Nanobody variants against a Spo0A C-terminal domain protein

The target is a Lachnospiraceae protein containing the C-terminal domain of the sporulation initiation factor Spo0A. The site is mostly helical, with an adjoining loop, and mixes nonpolar and charged side chains. The binder is a 116-residue nanobody.

Target sequence: MHKYQSYERELKKILIHMGITPNYRGYDYIVLAIQLSFENPARLQYVTKELYPVIGKKYRTDWRAVEHSIRVTILRSWESDPTRFEKFLGMRNKEKPSAGKFLAALYAYLLIEFEEEAI

Starting nanobody: QVQLVESGGGLVQPGGRLRLSCAASGFTRRLLSTQWYRQSPGTERELVAAIYRFKSPPDYGDSVKGRFTISRDNAKTTVYLEMNSLKPEDTATYYCSAADVYNDYWGRGTQVTVSS

Folding the sequences together gives this model.
Amino acid sequence: MHKYQSYERELKKILIHMGITPNYRGYDYIVLAIQLSFENPARLQYVTKELYPVIGKKYRTDWRAVEHSIRVTILRSWESDPTRFEKFLGMRNKEKPSAGKFLAALYAYLLIEFEEEAI
Amino acid sequence: QVQLVESGGGLVQPGGRLRLSCAASGFTRRLLSTQWYRQSPGTERELVAAIYRFKSPPDYGDSVKGRFTISRDNAKTTVYLEMNSLKPEDTATYYCSAADVYNDYWGRGTQVTVSS
Repeated sequence: MHKYQSYERELKKILIHMGITPNYRGYDYIVLAIQLSFENPARLQYVTKELYPVIGKKYRTDWRAVEHSIRVTILRSWESDPTRFEKFLGMRNKEKPSAGKFLAALYAYLLIEFEEEAI
Repeated sequence: QVQLVESGGGLVQPGGRLRLSCAASGFTRRLLSTQWYRQSPGTERELVAAIYRFKSPPDYGDSVKGRFTISRDNAKTTVYLEMNSLKPEDTATYYCSAADVYNDYWGRGTQVTVSS
């Protein structure tokens, strides 16, 4: 069984728990961003060149609109419950989460969690 | 069942030191962070230190920076708080707290008293 394919259910549960729901454009972009990162982790190092444009092509929009939608979605979640973000991402007080840092942290969590699922 | 158990509290003179331990057991999900909080009667609970799974360095409350150190032993699932140069103002009940992606957990606390 392909370990990384089983992560998608948990990813969606985490997002919904954070108040990031399917009715927001950012939700779909985050789900695809994580999928693309499991396919090629190097994309997380070059988000504006290797990640957001690929998402933009699928949704017929440019990469800046993709990044903006992800940022707005994350900011809304952070403003509603900053403590959850601090505990999850390890952010310093008063720092807003960046889209890239959020995606990288979420990917790292899922990668490690699903490597040890067999325990 | 999920448990956080604090130990190492006690009575110590000003300028002394203590090491608190927080042992975690029964967790089915990975912990993202572990924190130490403290509370004196009549005050709000305050963050003392926090250590994170995916971020470094740890965070400290302003009143304890340079005197306290939080560390983790992943092999034993234990988080420590080294407290040096203790002051009467450090007297409080110290609580261990931990978070996974969904929930927060709390220990019962351990008393630290700094008195002449």

Every structure and binding effect described here is computed, not measured. Residues are numbered sequentially along each chain, not by an antibody scheme. Each variant changes the best nanobody so far, called the incumbent, and is compared with it. Changes carry forward only when a variant becomes the new incumbent.

1. Does lysine in place of Tyr52 hurt or help binding? It is predicted to hurt badly. Tyr52, in the binder's CDR2 loop, rests against target Gly90, and with lysine there the nanobody cannot be placed reliably on the target. A flat ring probably suits the exposed backbone of a glycine better than a flexible, charged chain does.

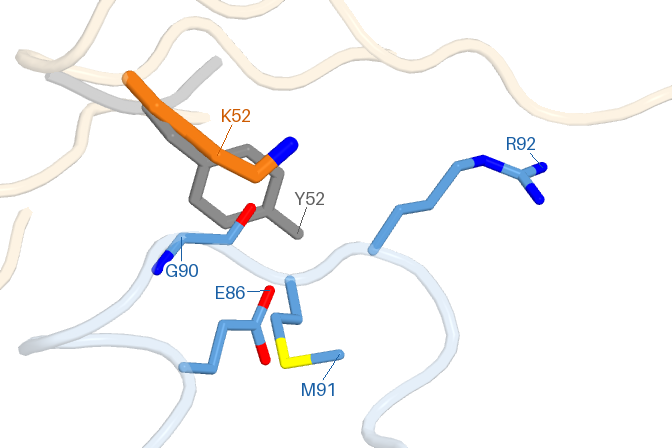
Lysine in place of Tyr52, with the old side chain gray, the new one orange, and target Glu86, Gly90, Met91 and Arg92 blue. In every panel, a dashed line is a polar contact in that particular model; the text follows the consensus of the predictions, so the two can differ.

2. With glycine in place of Ser33, does the nanobody hold on as well as before? Yes, about as well in the prediction, and the incumbent stays. Ser33, in CDR1, only grazes target Lys87, and glycine makes no lasting contact. Gains and losses elsewhere may cancel: binder Leu32 reaches target Lys87, for example, while binder Arg30 loses its salt bridge to target Glu113.

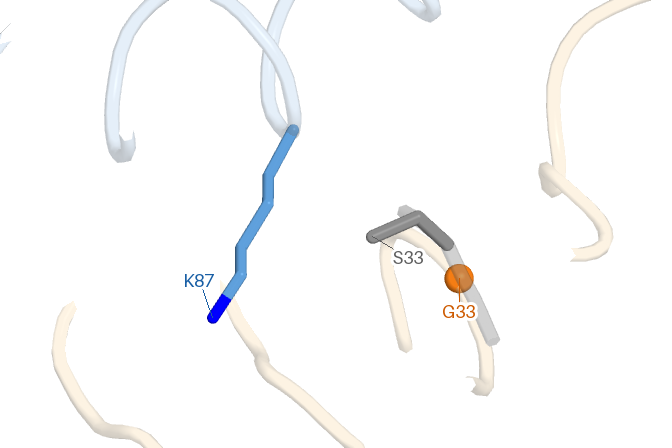
Glycine in place of Ser33, beside target Lys87.

3. Would ordering lysine in place of Arg30 and aspartate in place of Ser33 cost any binding? Yes, predicted binding suffers greatly. Arg30, in CDR1, lies against target Ile112 and forms salt bridges with target Glu113 and Glu116, while Ser33 skims target Lys87. The variant has no dependable bound arrangement, even though lysine keeps the positive charge, and neither change can be blamed alone.

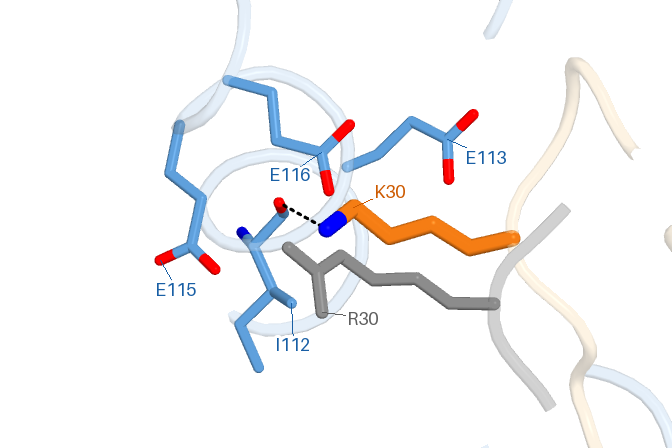
Lysine in place of Arg30, with target Ile112, Glu113, Glu115 and Glu116.

4. Does glycine in place of Phe54 give a tighter hold? Seemingly not; the modelled grip loosens drastically. Phe54, in CDR2, covers a nonpolar patch formed by target Ala108, Tyr109 and Ile112. With glycine, no convincing complex emerges. Losing the side chain probably leaves that patch uncovered, and may also make the loop floppier.

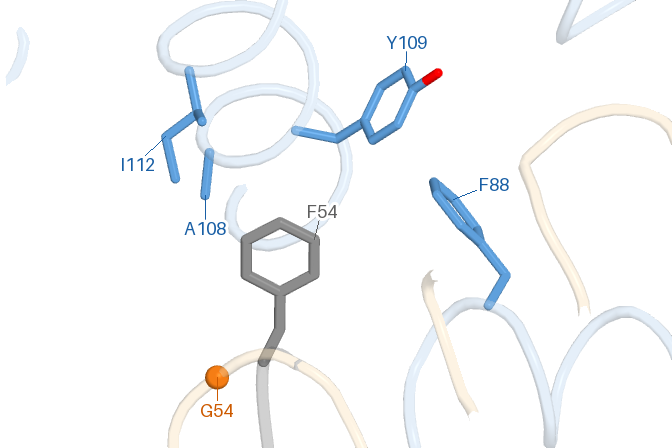
Glycine in place of Phe54, laid onto the earlier design's pose, with target Phe88, Ala108, Tyr109 and Ile112.

5. Does leucine in place of Arg53 hurt or help? It helps predicted binding, and this variant becomes the incumbent. Arg53, in CDR2, only brushes target Ile112, and leucine has no steady partner on the target. Binder Asp104 also stops pressing against target Lys87. These contacts do not explain the gain.

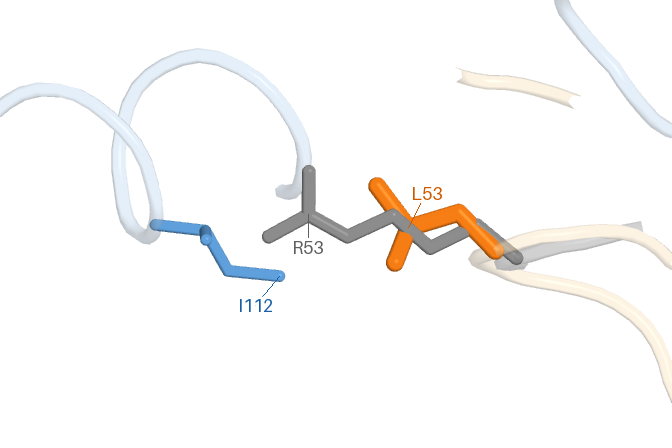
Leucine in place of Arg53, near target Ile112.

6. Does the variant with isoleucine in place of Leu32 still hold on as well? Yes, it is computed to hold even better, and it becomes the incumbent. This CDR1 position keeps its contacts with target Phe88 and Tyr109 and adds target Lys87. Binder Tyr52 now meets that lysine too, and binder Phe54 reaches target Phe88. The two side chains have the same size and are both nonpolar, so the gain probably comes from shape, with isoleucine branching closer to the backbone.

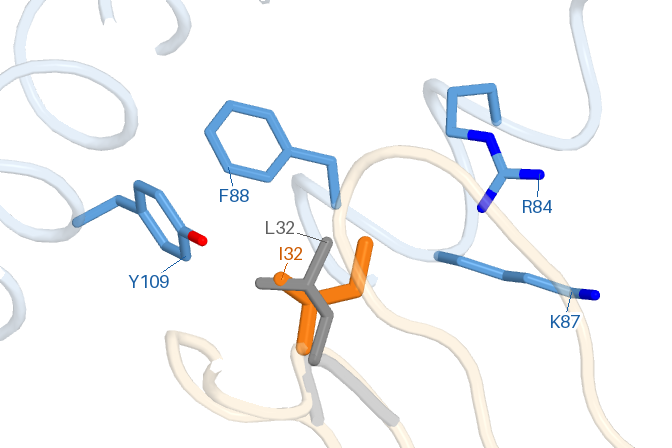
Isoleucine in place of Leu32, among target Arg84, Lys87, Phe88 and Tyr109.

7. Before glutamine in place of Ala99 goes on an order sheet, does it hurt binding? Yes, binding is expected to suffer. Ala99, in CDR3, lightly touches target Arg84 and Lys87. Glutamine leans on that lysine, but binder Ile32 and Tyr52 lose contact with it, and binder Asp100 loses a backbone hydrogen bond to target Arg84. The longer side chain seems to win its contact at its neighbours' expense.

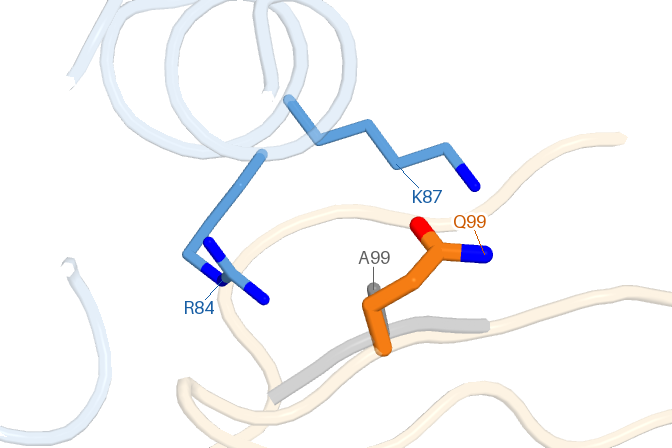
Glutamine in place of Ala99, with target Arg84 and Lys87.

8. Does leucine in place of Phe54 tighten the hold? Seemingly yes; predicted binding improves, making this the incumbent. Leucine meets the same target residues as the ring did: Phe88, Ala105, Ala108 and Tyr109. In addition, binder Ser33 settles against target Lys87, and binder Leu53 against target Tyr109. A somewhat smaller nonpolar group may cover the patch while letting the loops sit closer.

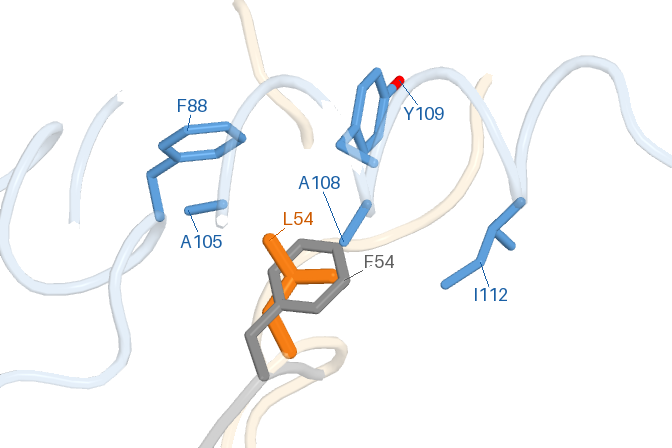
Leucine in place of Phe54, with target Phe88, Ala105, Ala108, Tyr109 and Ile112.

9. Do phenylalanine in place of Leu54 and phenylalanine in place of Tyr102 hurt or help? Together they hurt, by prediction. Position 54 trades target Ala105 for Ile112, and binder Leu53 leaves target Tyr109. In CDR3, the ring at 102 stays against target Lys13, Ile14 and His17, but without its hydroxyl it cannot hydrogen bond to target Glu10. Undoing the previous gain could account for the decline, so the hydroxyl's own worth is uncertain.

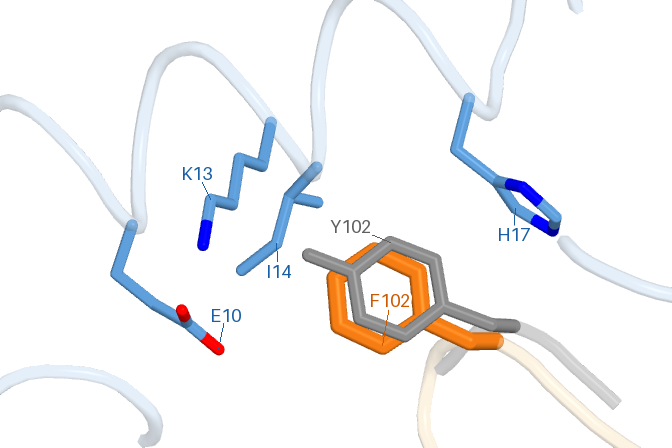
Phenylalanine in place of Tyr102, with target Glu10, Lys13, Ile14 and His17.

10. With glutamine in place of Ala99 and phenylalanine in place of Val101, is the hold as good as before? No, the modelled hold is weaker. Glutamine again rests on target Lys87. Phenylalanine keeps valine's contacts with target Ile14, Phe88 and Tyr109 and adds backbone hydrogen bonds to target His17 and Arg84. However, binder Tyr102 loses target Ile14 and its own backbone bond to His17. The larger ring may crowd CDR3, though glutamine was already unfavorable alone.

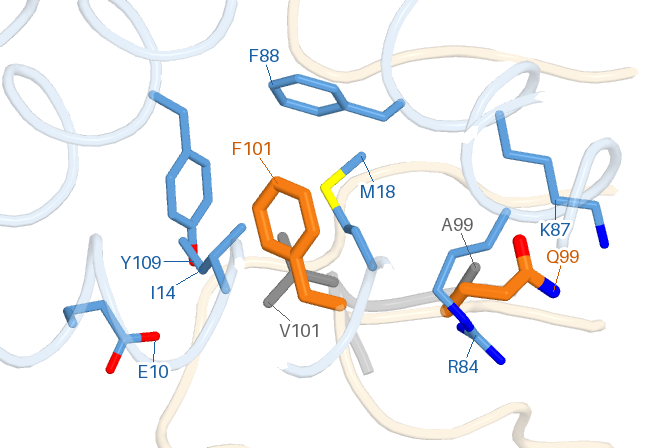
Phenylalanine in place of Val101 and glutamine in place of Ala99, with target residues including Ile14, Arg84, Lys87, Phe88 and Tyr109.

11. Would ordering glutamine in place of Ile32 harm binding? Yes, predicted binding falls steeply. Glutamine still touches target Phe88 and Tyr109 but gives up Lys87. Binder Tyr52 and Leu53 also lose contacts, while binder Ser33 and Ala99 gain some. The likely cost is a polar amide held against aromatic rings, where it sheds water without finding good hydrogen bond partners.

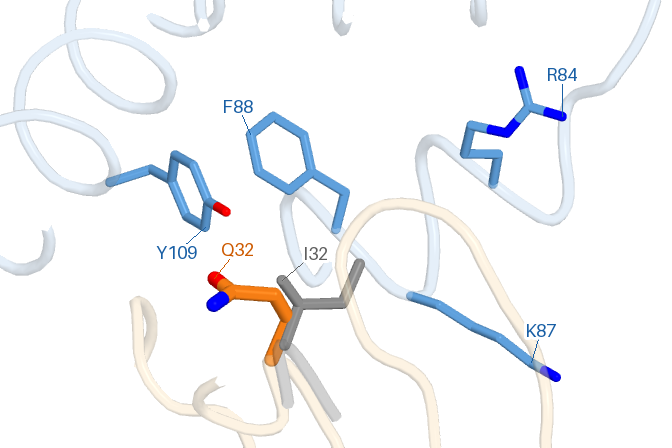
Glutamine in place of Ile32, among target Arg84, Lys87, Phe88 and Tyr109.

12. Does the variant with tryptophan in place of Ala99 hold more tightly? Seemingly not; its computed grip loosens. Tryptophan spreads over target Arg84, Lys87 and Phe88, far beyond alanine's reach, and binder Leu47 and Tyr52 pick up target Met91. Yet binder Ile32 loses target Lys87, and binder Leu53 loses target Tyr109. As with glutamine, bulk here appears to disturb contacts worth more than those it adds.

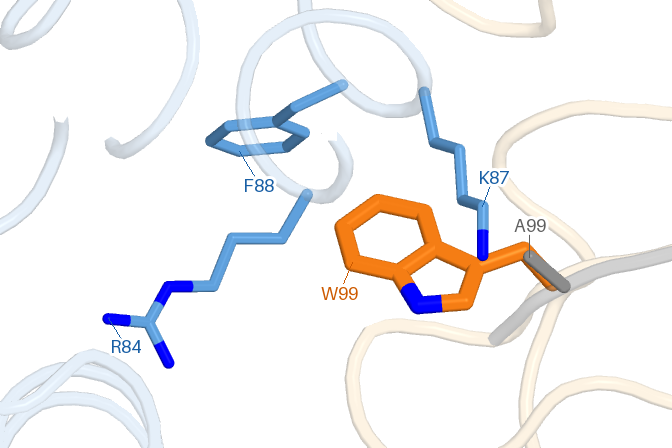
Tryptophan in place of Ala99, with target Arg84, Lys87 and Phe88.

13. Do aspartate in place of Ala99 and glutamine in place of Val101 hurt or help? They are predicted to hurt severely. The nanobody shifts position: its Asp99 touches target Val72 and forms a salt bridge with target Arg76, while its Gln101 hydrogen bonds to that arginine's backbone. These polar contacts apparently cannot replace valine's fit against target Ile14, Phe88 and Tyr109, although the two changes are not separated.

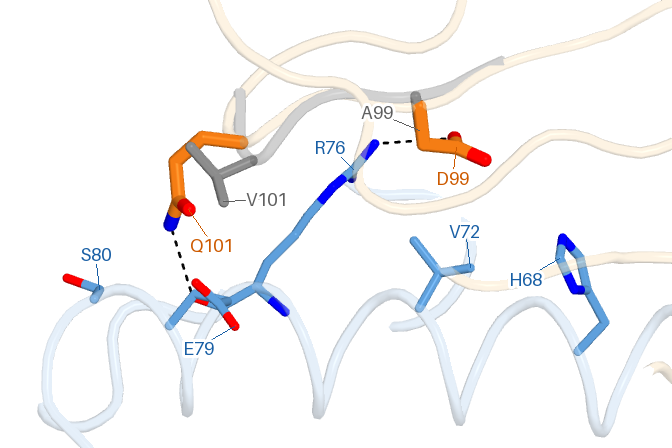
Glutamine in place of Val101 and aspartate in place of Ala99, with the old binder laid onto the new pose near target His68, Val72, Arg76, Glu79 and Ser80.

14. Does the nanobody hold on as well with histidine in place of Tyr102? No, it is expected to hold less well. Histidine keeps the contacts with target Lys13 and His17, including the backbone hydrogen bond, but loses target Ile14 and the hydrogen bond to target Glu10. The smaller, more polar ring probably cannot span this stretch of helix as tyrosine does.

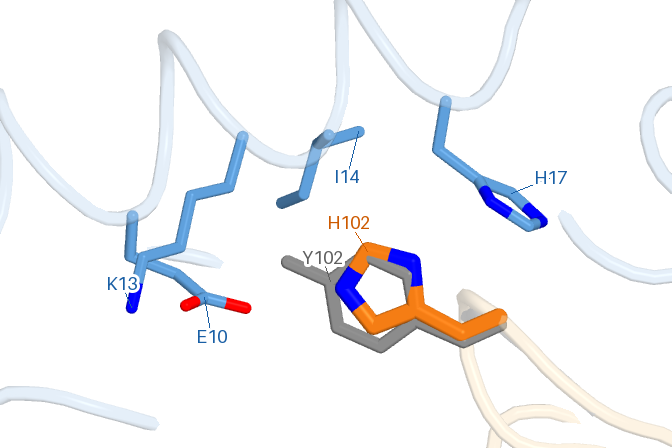
Histidine in place of Tyr102, with target Glu10, Lys13, Ile14 and His17.

15. If threonine in place of Ser33 goes on the order sheet, does binding suffer? No, the predicted effect is essentially neutral, and the incumbent keeps serine. Both small hydroxyl-bearing side chains lie against target Lys87, and the other contacts are unchanged. There seems to be room for the extra methyl group.

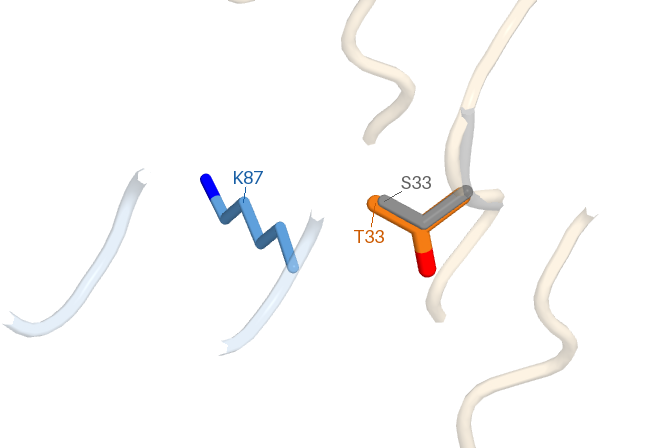
Threonine in place of Ser33, beside target Lys87.

16. Do arginine in place of Gln35 and alanine in place of Leu54 tighten the hold? Seemingly not; the modelled grip is far looser. Gln35 hardly reaches target Lys87, whereas arginine presses a second positive charge against it. Alanine only skims target Phe88 and Leu89, giving up leucine's coverage of target Ala105, Ala108 and Tyr109. Binder Asp104 also loses its salt bridge to target Arg84. Repulsion and lost nonpolar contact may both contribute.

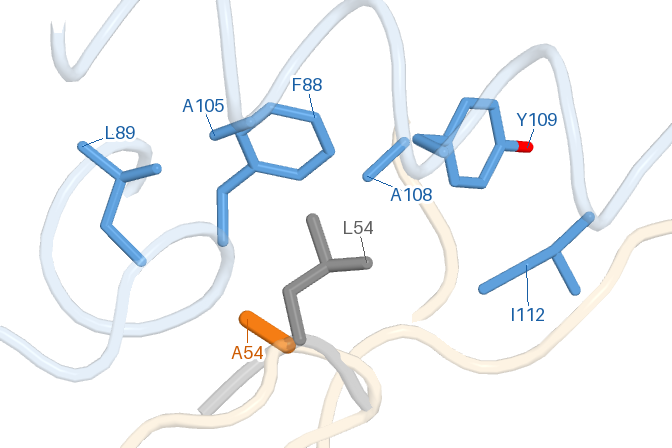
Alanine in place of Leu54, with target Phe88, Leu89, Ala105, Ala108, Tyr109 and Ile112.

17. Do arginine in place of Tyr52 and serine in place of Asp104 hurt or help? They hurt predicted binding greatly. In the incumbent, Tyr52 lies on target Lys87 and Gly90, and Asp104 in CDR3 forms salt bridges with target Arg84 and Lys87. The variant finds no trustworthy placement. Both changes make the binder more positive opposite a positive patch, a plausible cause that cannot be pinned on either alone.

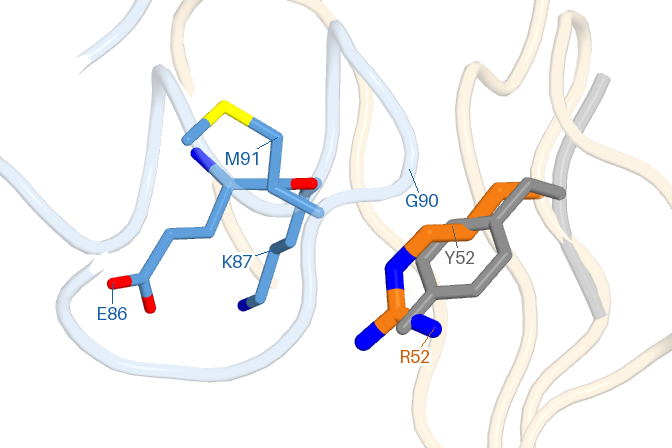
Arginine in place of Tyr52, laid onto the earlier design's pose, with target Glu86, Lys87, Gly90 and Met91.

18. With aspartate in place of Ser33, does the nanobody hold on as well as before? No, its computed hold weakens. Like serine, aspartate touches target Lys87, but it forms no salt bridge. Binder Tyr52 loses that lysine, and binder Arg30 loses its salt bridge to target Glu113. An opposite charge nearby seems insufficient to repay the cost of drawing a carboxylate out of water.

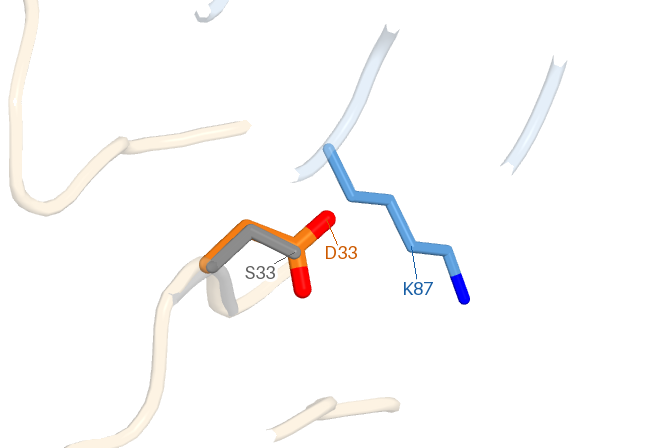
Aspartate in place of Ser33, beside target Lys87.

19. Would ordering proline in place of Arg30 and valine in place of Ser33 hurt binding? No, the pair is actually predicted to help, and the variant becomes the incumbent. Proline gives up arginine's salt bridges to target Glu113 and Glu116 and nestles against target Tyr109, Ile112 and Glu113. Valine, like serine, rests on target Lys87. Proline may stiffen CDR1 and valine may suit the lysine's hydrocarbon stem, but neither is tested alone.

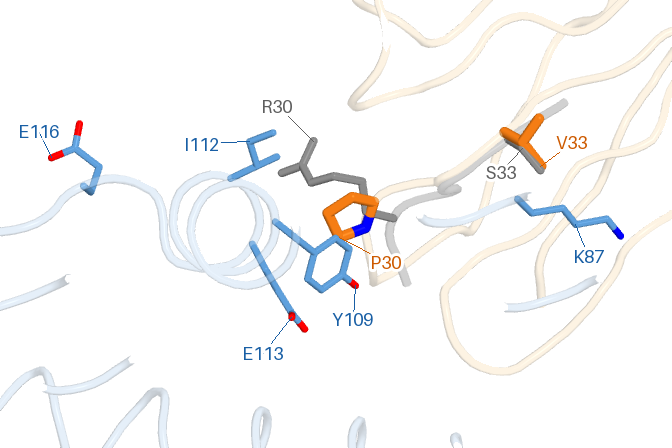
Proline in place of Arg30 and valine in place of Ser33, with target Lys87, Tyr109, Ile112, Glu113 and Glu116.

The best design overall is variant 19, which has a confidently modelled interface and is predicted to bind far better than the starting nanobody. It carries proline in place of Arg30, isoleucine in place of Leu32, valine in place of Ser33, and leucine in place of both Arg53 and Phe54.

Final nanobody: QVQLVESGGGLVQPGGRLRLSCAASGFTRPLIVTQWYRQSPGTERELVAAIYLLKSPPDYGDSVKGRFTISRDNAKTTVYLEMNSLKPEDTATYYCSAADVYNDYWGRGTQVTVSS

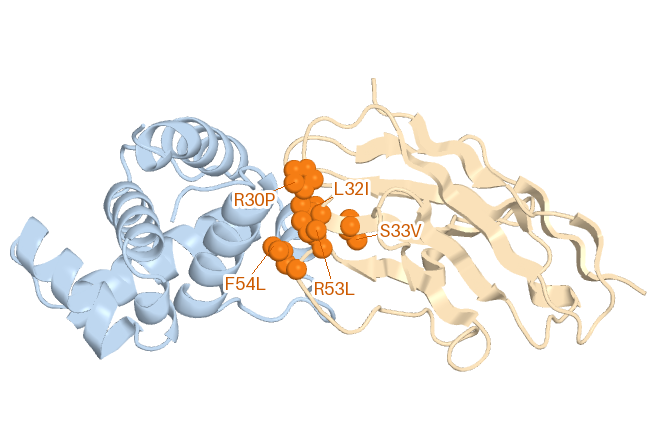
The whole final complex, with the target pale blue, the binder pale orange, and side chains that differ from the start as orange spheres.

What does this target want from a binder? The predictions favor medium-sized aliphatic side chains around target Phe88 and Tyr109, supplied by binder Ile32, Leu54 and Val101. Binder Pro30 and Leu53 extend that cover over target Ile112. Shape matters here, since exchanging one nonpolar residue for another improves predicted binding at both 32 and 54.

Around this core, the favored designs keep binder Tyr102 along the target helix from Glu10 to His17, binder Tyr52 against target Lys87 and Gly90, and binder Asp104 paired with target Arg84 and Lys87. Binder position 99 does best as alanine among the residues tried, and position 33 accepts small, uncharged side chains.

The predictions argue against stripping the side chain from binder position 54, or placing a polar amide at 32, aspartate at 33, bulk at 99, histidine at 102 or a positive charge at 52. Arginine at 35 and phenylalanine or glutamine at 101 also look unfavorable, though only on the evidence of paired changes.